Scientist: The design is a nanobody against an HTH marR-type domain-containing protein from Actinomycetes, possibly a single domain of it.

The target sequence is: MDHSRRNLPQLLGEGRRWFEEALLAALAAAGAVPVSPTQAQLFSVLDEEGTTVAELARRMGVTRQTAHQAVHGLVAAGLLEQTPDPASARQRLIRRTAEGTRVHARAEEVLAALEERLAERIGAEAVAALRAALETPWGPPPAPDGGQGPAG

The starting nanobody is: EVQLVESGGGVVQPGGSLRLSCAASGFTVSKYFLYWYRQAAGIERELIAGISRLGNVWYVDSVKGRFTISRDNSENTMYLQMNSLRAEDTGLYYCAARDLESLVDLDPKYWGQGTLVTVSS

A model of the two together, with the target as the first chain:
């Protein structure tokens, strides 16, 4: 008798890991510079015009120390660079180098192909439904006492 | 025999628009990943946009928001709508197709011969 059912956060986490593991394996097999899962996550959340380490940490849900270590590894690999923020002398912006942009484009191609391999296994209709549900705005999470969630 | 034939290139002023077409024969466009590449003088050919068999699209940062890739399966044709054109968009534009049987070898299997886009005043 199996009464266990994985909750939705567990399922979403497993889905993310499926894509991430396959992406990193494909990039490694193609001879790309190896990156950790944390470095790959940081790479995916960058803004085109640059992003601060503090904002990267917030987007990734990690400590600033963890984000800083990932940035340093990717800078050393030639995939990221730090530049002064023209709007504020106190900030540094992290952005992709030319090589980083090329690697990012390749990662996007691999992810698109992985989505199609998933569609071959579970059906294109199932993948389309999953995509539609995730792309629909969910609004803010509910407040603990039944009030409105955080503003804005 | 597989062929990809680009058309729609020409001379346009900055801020103008062009629509490129890529007509395929010898294969069905909906069964391939399709791409647009561009090549400016003295520079390597660069990927600028792609569309998967499922219709997922992606763009490089320099064209995002200005270019739209699309596909018409009934006409066996892919398109690139180019808006807000800039001088740096000048170059030879190629369409390409890939079956993506391998996640390691991402080079396109088929290429067109290119159509020239010139953005000048």
């Amino acid at each position: 008798m199996d009464h266990s059912r994985r909750n939705l956060p567990q399922l979403l986490g497993e889905g993310r890991r499926w894509f991430e593991e396959a992406l990193l394996a494909a990039l490694a097999a193609a001879g790309a510079v190896p990156v950790s899962p944390t470095q790959a996550q940081l790479f995916s959340v960058l803004d085109e015009e640059g992003t601060t380490v503090a904002e990267l940490a917030r987007r990734m849900g990690v400590t600033r120390q963890t984000a800083h270590q990932a940035v340093h590894g990717l800078v050393a690999a030639g995939l990221l660079e730090q530049t002064p923020d023209p709007a504020s002398a106190r900030q540094r912006l992290i952005r992709r180098t030319a090589e980083g942009t090329r690697v990012h484009a390749r990662a996007e191609e691999v992810l698109a192909a992985l989505e199609e391999r998933l569609a071959e296994r579970i059906g294109a209709e199932a993948v389309a439904a999953l995509r539609a549900a995730l792309e629909t705005p969910w609004g803010p999470p509910p407040a603990p006492d039944g009030g409105q969630g955080p503003a804005g | 025999e597989v062929q990809l034939v680009e058309s729609g290139g020409g001379v346009v002023q900055p801020g103008g628009s062009l629509r490129l077409s890529c007509a395929a024969s010898g294969f069905t466009v909906s069964k391939y990943f399709l791409y647009w590449y561009r090549q400016a003088a003295g520079i390597e050919r660069e990927l600028i946009a792609g569309i998967s068999r499922l219709g997922n699209v992606w763009y490089v940062d320099s064209v995002k928001g200005r270019f739209t890739i699309s596909r018409d399966n009934s006409e066996n044709t892919m398109y690139l709508q180019m808006n807000s054109l800039r001088a740096e968009d000048t170059g030879l534009y190629y369409c390409a197709a890939r079956d993506l049987e391998s996640l390691v070898d991402l080079d396109p299997k088929y290429w067109g011969q290119g159509t020239l886009v010139t953005v000048s005043s």

Numbering is sequential along each chain, with no antibody scheme. How does the binder sit?

Colleague: Mostly along a target helix. Binder S52, R53 and L54 in CDR2 gather around target E116, while CDR1's F33 covers target A112 and A113. In CDR3, R98 pairs with target E109, and L103, V104 and L106 add nonpolar contacts. Every structure and binding verdict here comes from computation, not experiment.

Scientist: Each step modifies the template, our best design so far. What about binder W to N at position 58 with L to W at position 106?

Colleague: W58 rests on target E109 and A112, and L106 on target R106 and V110. The pair is predicted to bind far worse, with no reliable pose. Lost aromatic packing or added crowding could be responsible.

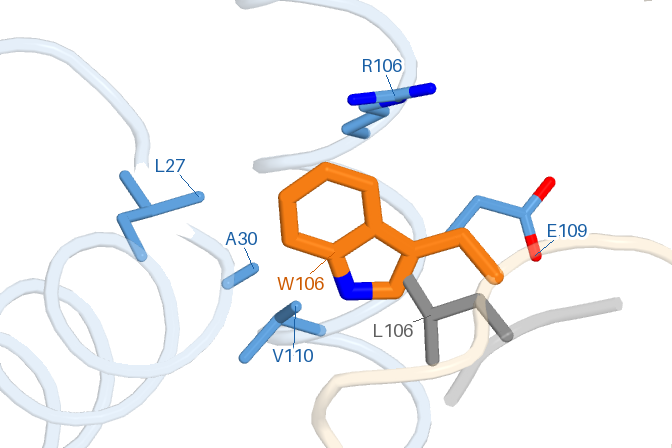
L to W at position 106, with the old side chain gray, the new one orange, and target residues, including R106 and V110, blue. Here and below, any dashes link polar atoms that lie close in one sampled model; only those that persist from model to model count as bonds in the text.

Scientist: And R to L at position 98?

Colleague: Binder R98 forms a salt bridge with target E109. Leucine ranks far lower. Its placement is uncertain, but losing the charge pair is a likely cause.

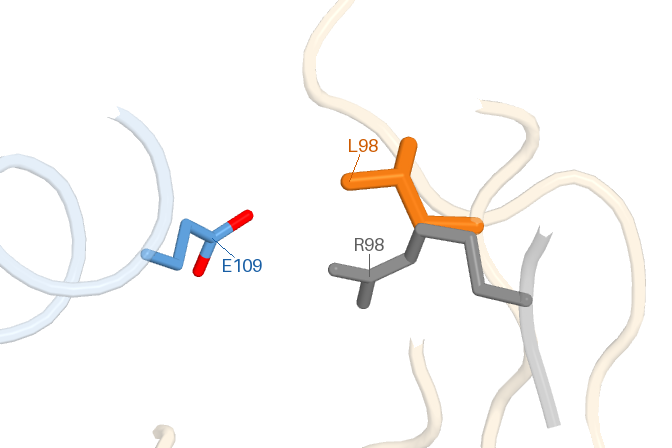
R to L at position 98, beside target E109.

Scientist: What does S to D at position 52 do?

Colleague: The serine hydrogen-bonds to target E116. Aspartate comes out far behind in the prediction, without a settled pose. Two neighboring carboxylates would probably repel.

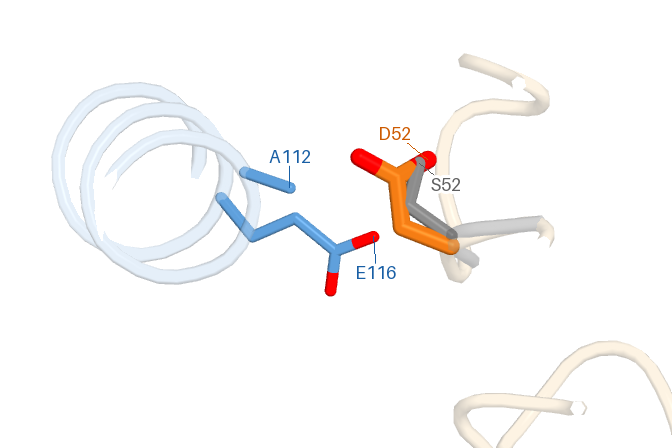
S to D at position 52, laid onto the template's pose near target A112 and E116.

Scientist: Take E to L at position 101 with V to M at position 104.

Colleague: In CDR3, E101 makes a backbone hydrogen bond with target R117; V104 makes one with target R106 and touches A29 and A30. Together the substitutions rank far lower. With no dependable structure, neither can be singled out.

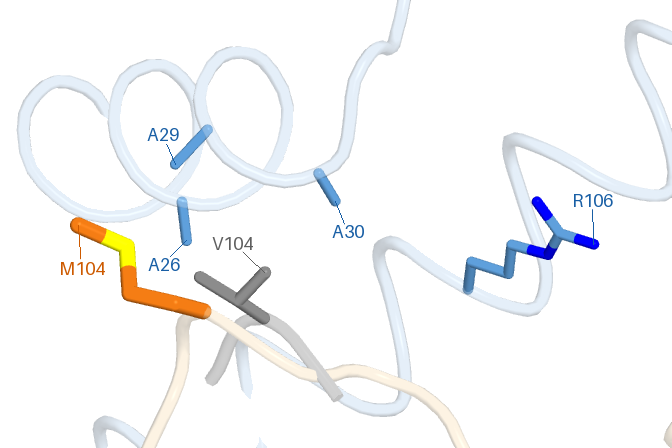
V to M at position 104, near target A29, A30 and R106.

Scientist: How about S to N at position 52 with D to L at position 99?

Colleague: Binder S52 bonds to target E116, while D99 in CDR3 has no steady target contact. This variant is predicted to bind worse, and its pose is unresolved. Asparagine may fit poorly, or leucine may disturb CDR3.

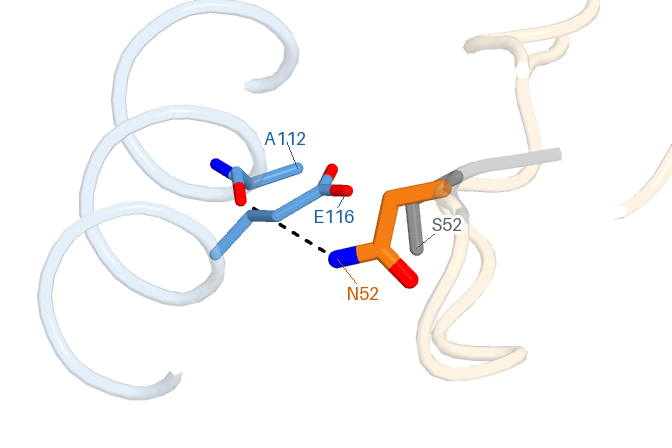
S to N at position 52, near target A112 and E116.

Scientist: What of N to R at position 56 with L to M at position 103?

Colleague: N56 in CDR2 hydrogen-bonds to target E115, and L103 lies against target L114 and R117. The pair comes out ahead in the prediction and becomes the template. R56 forms salt bridges with target E108 and E115 and touches A112, though it nears the positive R131. M103 spreads over target V110, A113, L114 and R117, while binder L47 loses contact with target E109. Either charge pairing or broader packing could help.

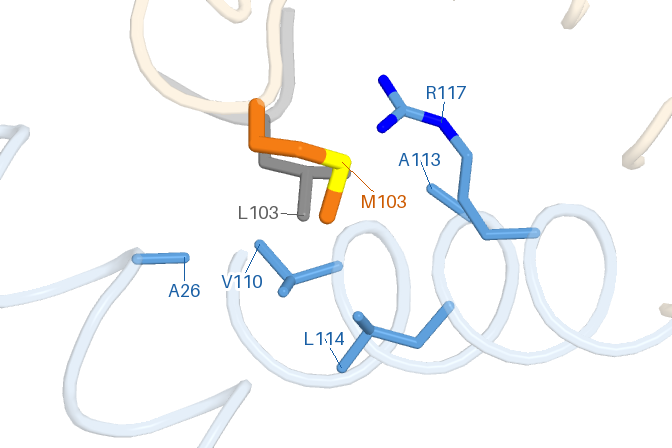
L to M at position 103, among target V110, A113, L114 and R117.

Scientist: And reversing one, M to L at position 103?

Colleague: Methionine covers that patch from target V110 to R117. Leucine ranks about level, so the template keeps M103. Leucine touches only target R117, which suggests the broader packing matters little and binder R56 supplies most of the previous gain.

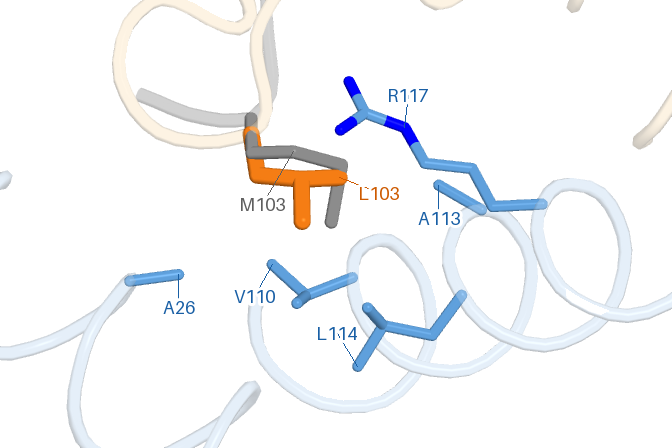
M to L at position 103, near target L114 and R117.

Scientist: What happens with F to K at position 33?

Colleague: The ring lies over target A112, A113 and E116. Lysine is predicted to bind far worse, and no trustworthy pose emerges. Despite nearby glutamates, the alanines probably favor a nonpolar cover.

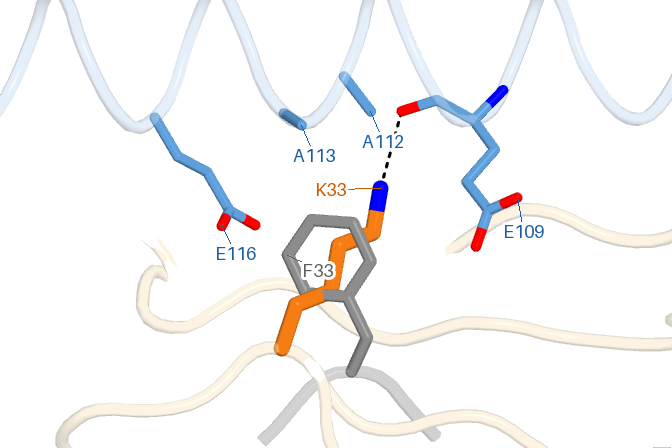
F to K at position 33, facing target A112, A113 and E116.

Scientist: Consider F to I at position 33 with L to I at position 54.

Colleague: Binder F33 covers those alanines; L54 touches target E116 and makes a backbone hydrogen bond with it. The variant ranks far lower and cannot be placed reliably. Both positions stay nonpolar, so shape may be the problem at either.

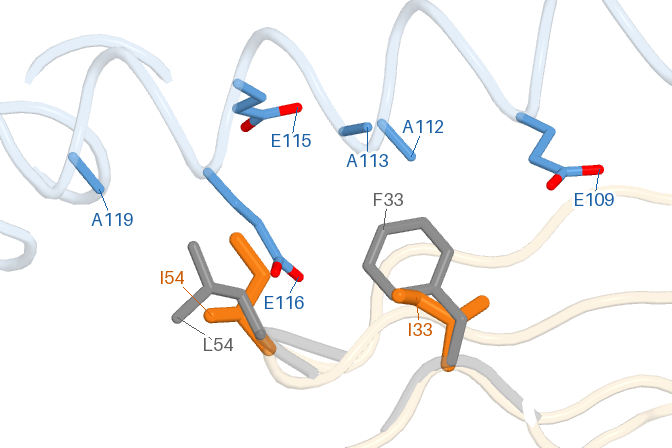
F to I at position 33 and L to I at position 54, laid onto the template's pose near target A112, A113 and E116.

Scientist: What about L to P at position 100?

Colleague: This CDR3 leucine contacts target A113 and E116, with a backbone hydrogen bond to R117. On this template, proline comes out far behind in the prediction. Proline restricts the backbone, but there is no clear pose to explain the result.

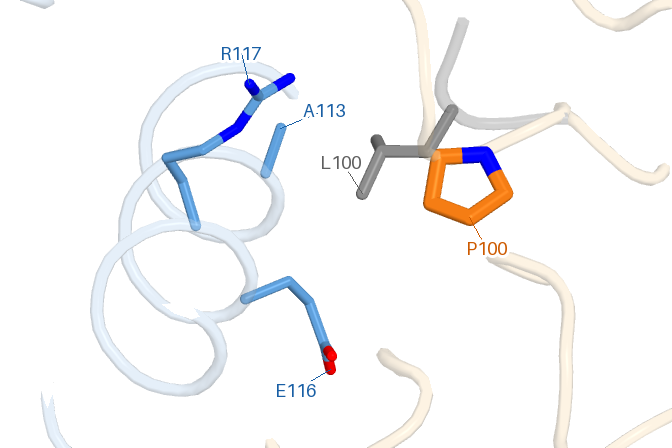
L to P at position 100, near target A113, E116 and R117.

Scientist: And S to F at position 52?

Colleague: Serine supplies its hydrogen bond to target E116. Phenylalanine ranks far lower, with uncertain geometry. The ring cannot replace that bond and may be too bulky.

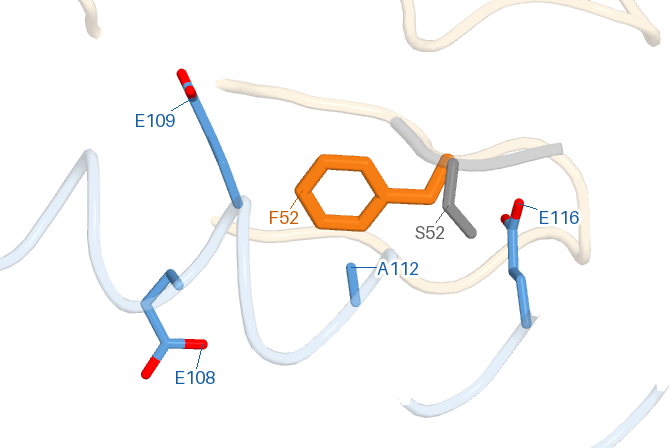
S to F at position 52, near target A112 and E116.

Scientist: How does Y to N at position 35 fare?

Colleague: In the template, this CDR1 tyrosine leans on target E109 and hydrogen-bonds to it. Asparagine is predicted to bind better and is carried forward. It keeps a hydrogen bond to E109, binder W58 gains one, and binder L47 touches that glutamate again. The smaller side chain may let its neighbors close in.

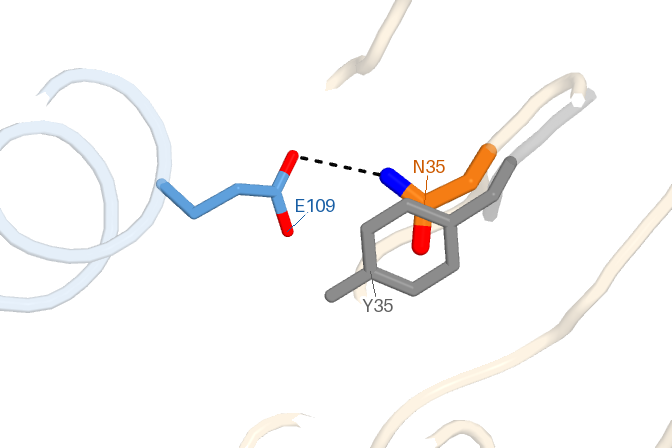
Y to N at position 35, beside target E109.

Scientist: What about S to R at position 52?

Colleague: Serine still bonds to target E116. Arginine comes out far behind in the prediction, lacking a credible pose. Its charge suits glutamate, so size is the likelier obstacle.

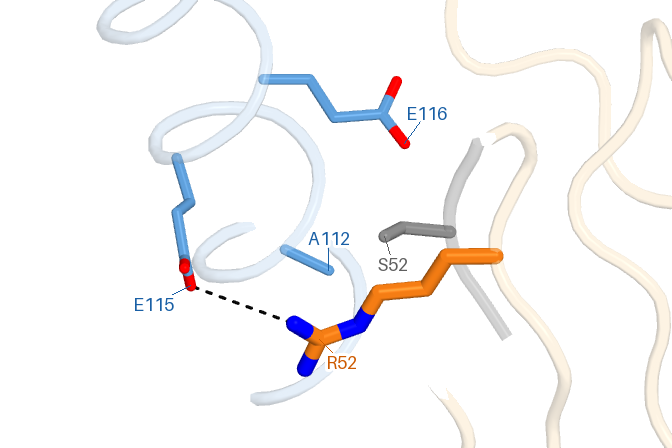
S to R at position 52, near target A112, E115 and E116.

Scientist: And S to M at position 52?

Colleague: The same bond to target E116 is involved. Methionine ranks lower. It rests against target A112 and E116 without that bond; binder W58 also loses its hydrogen bond to target E109, and binder V104 its contact with target A30. Packing apparently cannot make up for the small hydroxyl.

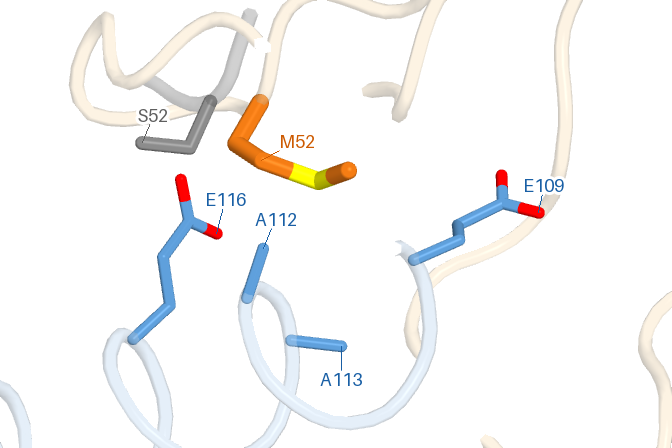
S to M at position 52, near target A112 and E116.

Scientist: What follows from L to G at position 106?

Colleague: Leucine sits against target R106. Glycine is predicted to bind far worse. It only grazes that arginine, and binder R98 now approaches the same positive charge. Despite new backbone hydrogen bonds elsewhere, binder W58 loses target E109, and binder V104 loses target A29. Leucine may brace the surrounding interface.

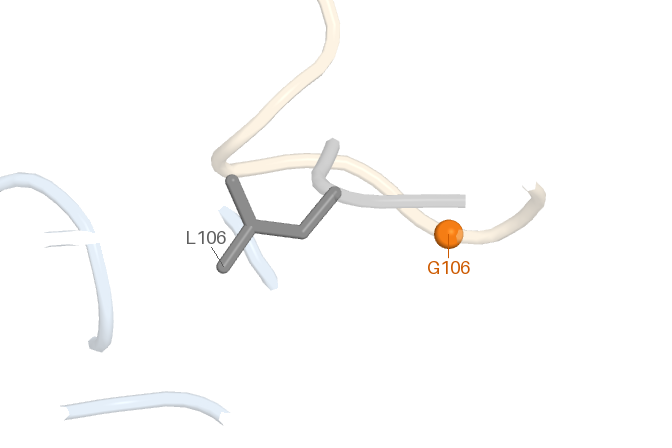
L to G at position 106, with the old binder laid onto the new pose.

Scientist: How about R to H at position 53?

Colleague: Arginine forms salt bridges with target E116 and E120, also meeting E116 through packing and a backbone hydrogen bond. Histidine ranks far lower, with no well-defined pose. Shorter and mostly neutral, it probably cannot span both glutamates.

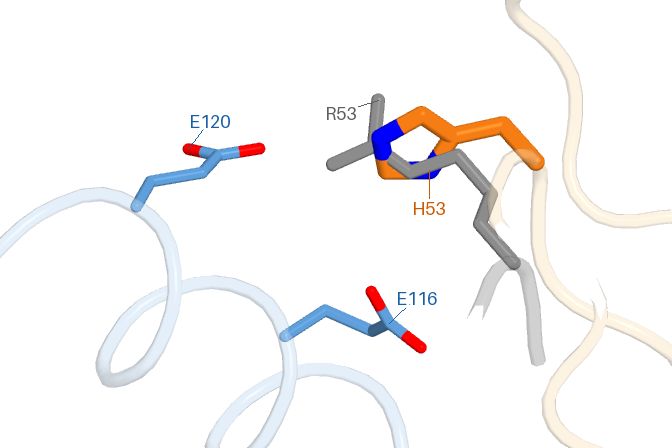
R to H at position 53, beside target E116 and E120.

Scientist: And L to P at position 100 on the current template?

Colleague: Leucine again touches target A113 and E116, with its backbone bond to R117. This time proline comes out far ahead in the prediction and joins the template. It only brushes target A113. Binder R98 gains a hydrogen bond to the backbone of target E109, while binder E101 nears the like-charged target E120. Proline may hold CDR3 in a useful shape. The two proline variants differ only at binder position 35, suggesting that context matters, though the contacts do not fully explain the reversal.

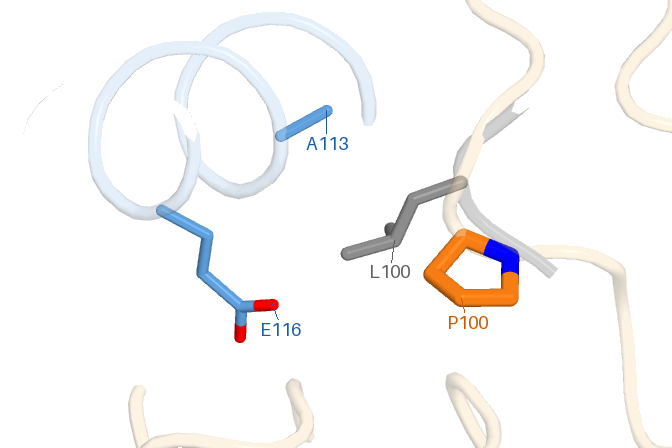
L to P at position 100, near target A113 and E116.

Scientist: Which design ranks highest overall?

Colleague: The one carrying N35, R56, P100 and M103. It is predicted to bind far better than the start, with a confidently modelled interface.

Its sequence is: EVQLVESGGGVVQPGGSLRLSCAASGFTVSKYFLNWYRQAAGIERELIAGISRLGRVWYVDSVKGRFTISRDNSENTMYLQMNSLRAEDTGLYYCAARDPESMVDLDPKYWGQGTLVTVSS

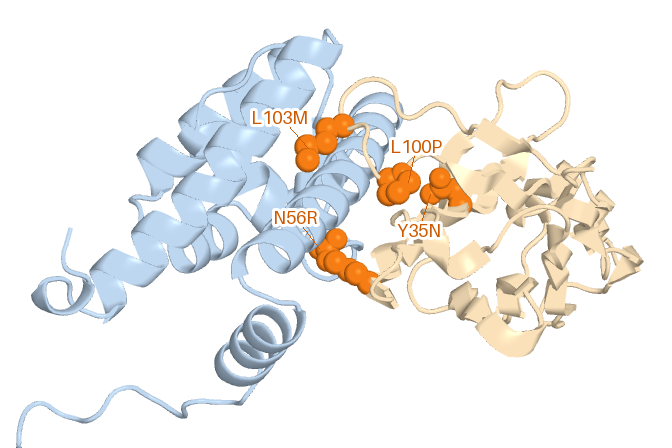
The whole final complex, with the target pale blue, the binder pale orange, and side chains that differ from the start as orange spheres.

Scientist: So what does this target want from a binder?

Colleague: The predictions favor positive charges and hydrogen-bond donors along the helix's glutamates: binder R53 for target E116 and E120, R56 for target E108 and E115, and R98, N35 and W58 around target E109. They favor a small serine at binder position 52, aromatic F33 over the target's alanines, and binder L106 against target R106. Binder position 103 accepts methionine or leucine, while proline at 100 is favored only alongside N35.

They disfavor acidic or bulky side chains at binder position 52, lysine at 33, glycine at 106, and giving up the arginines at 53 or 98. Positive charge appears to help only where the side chain also fits.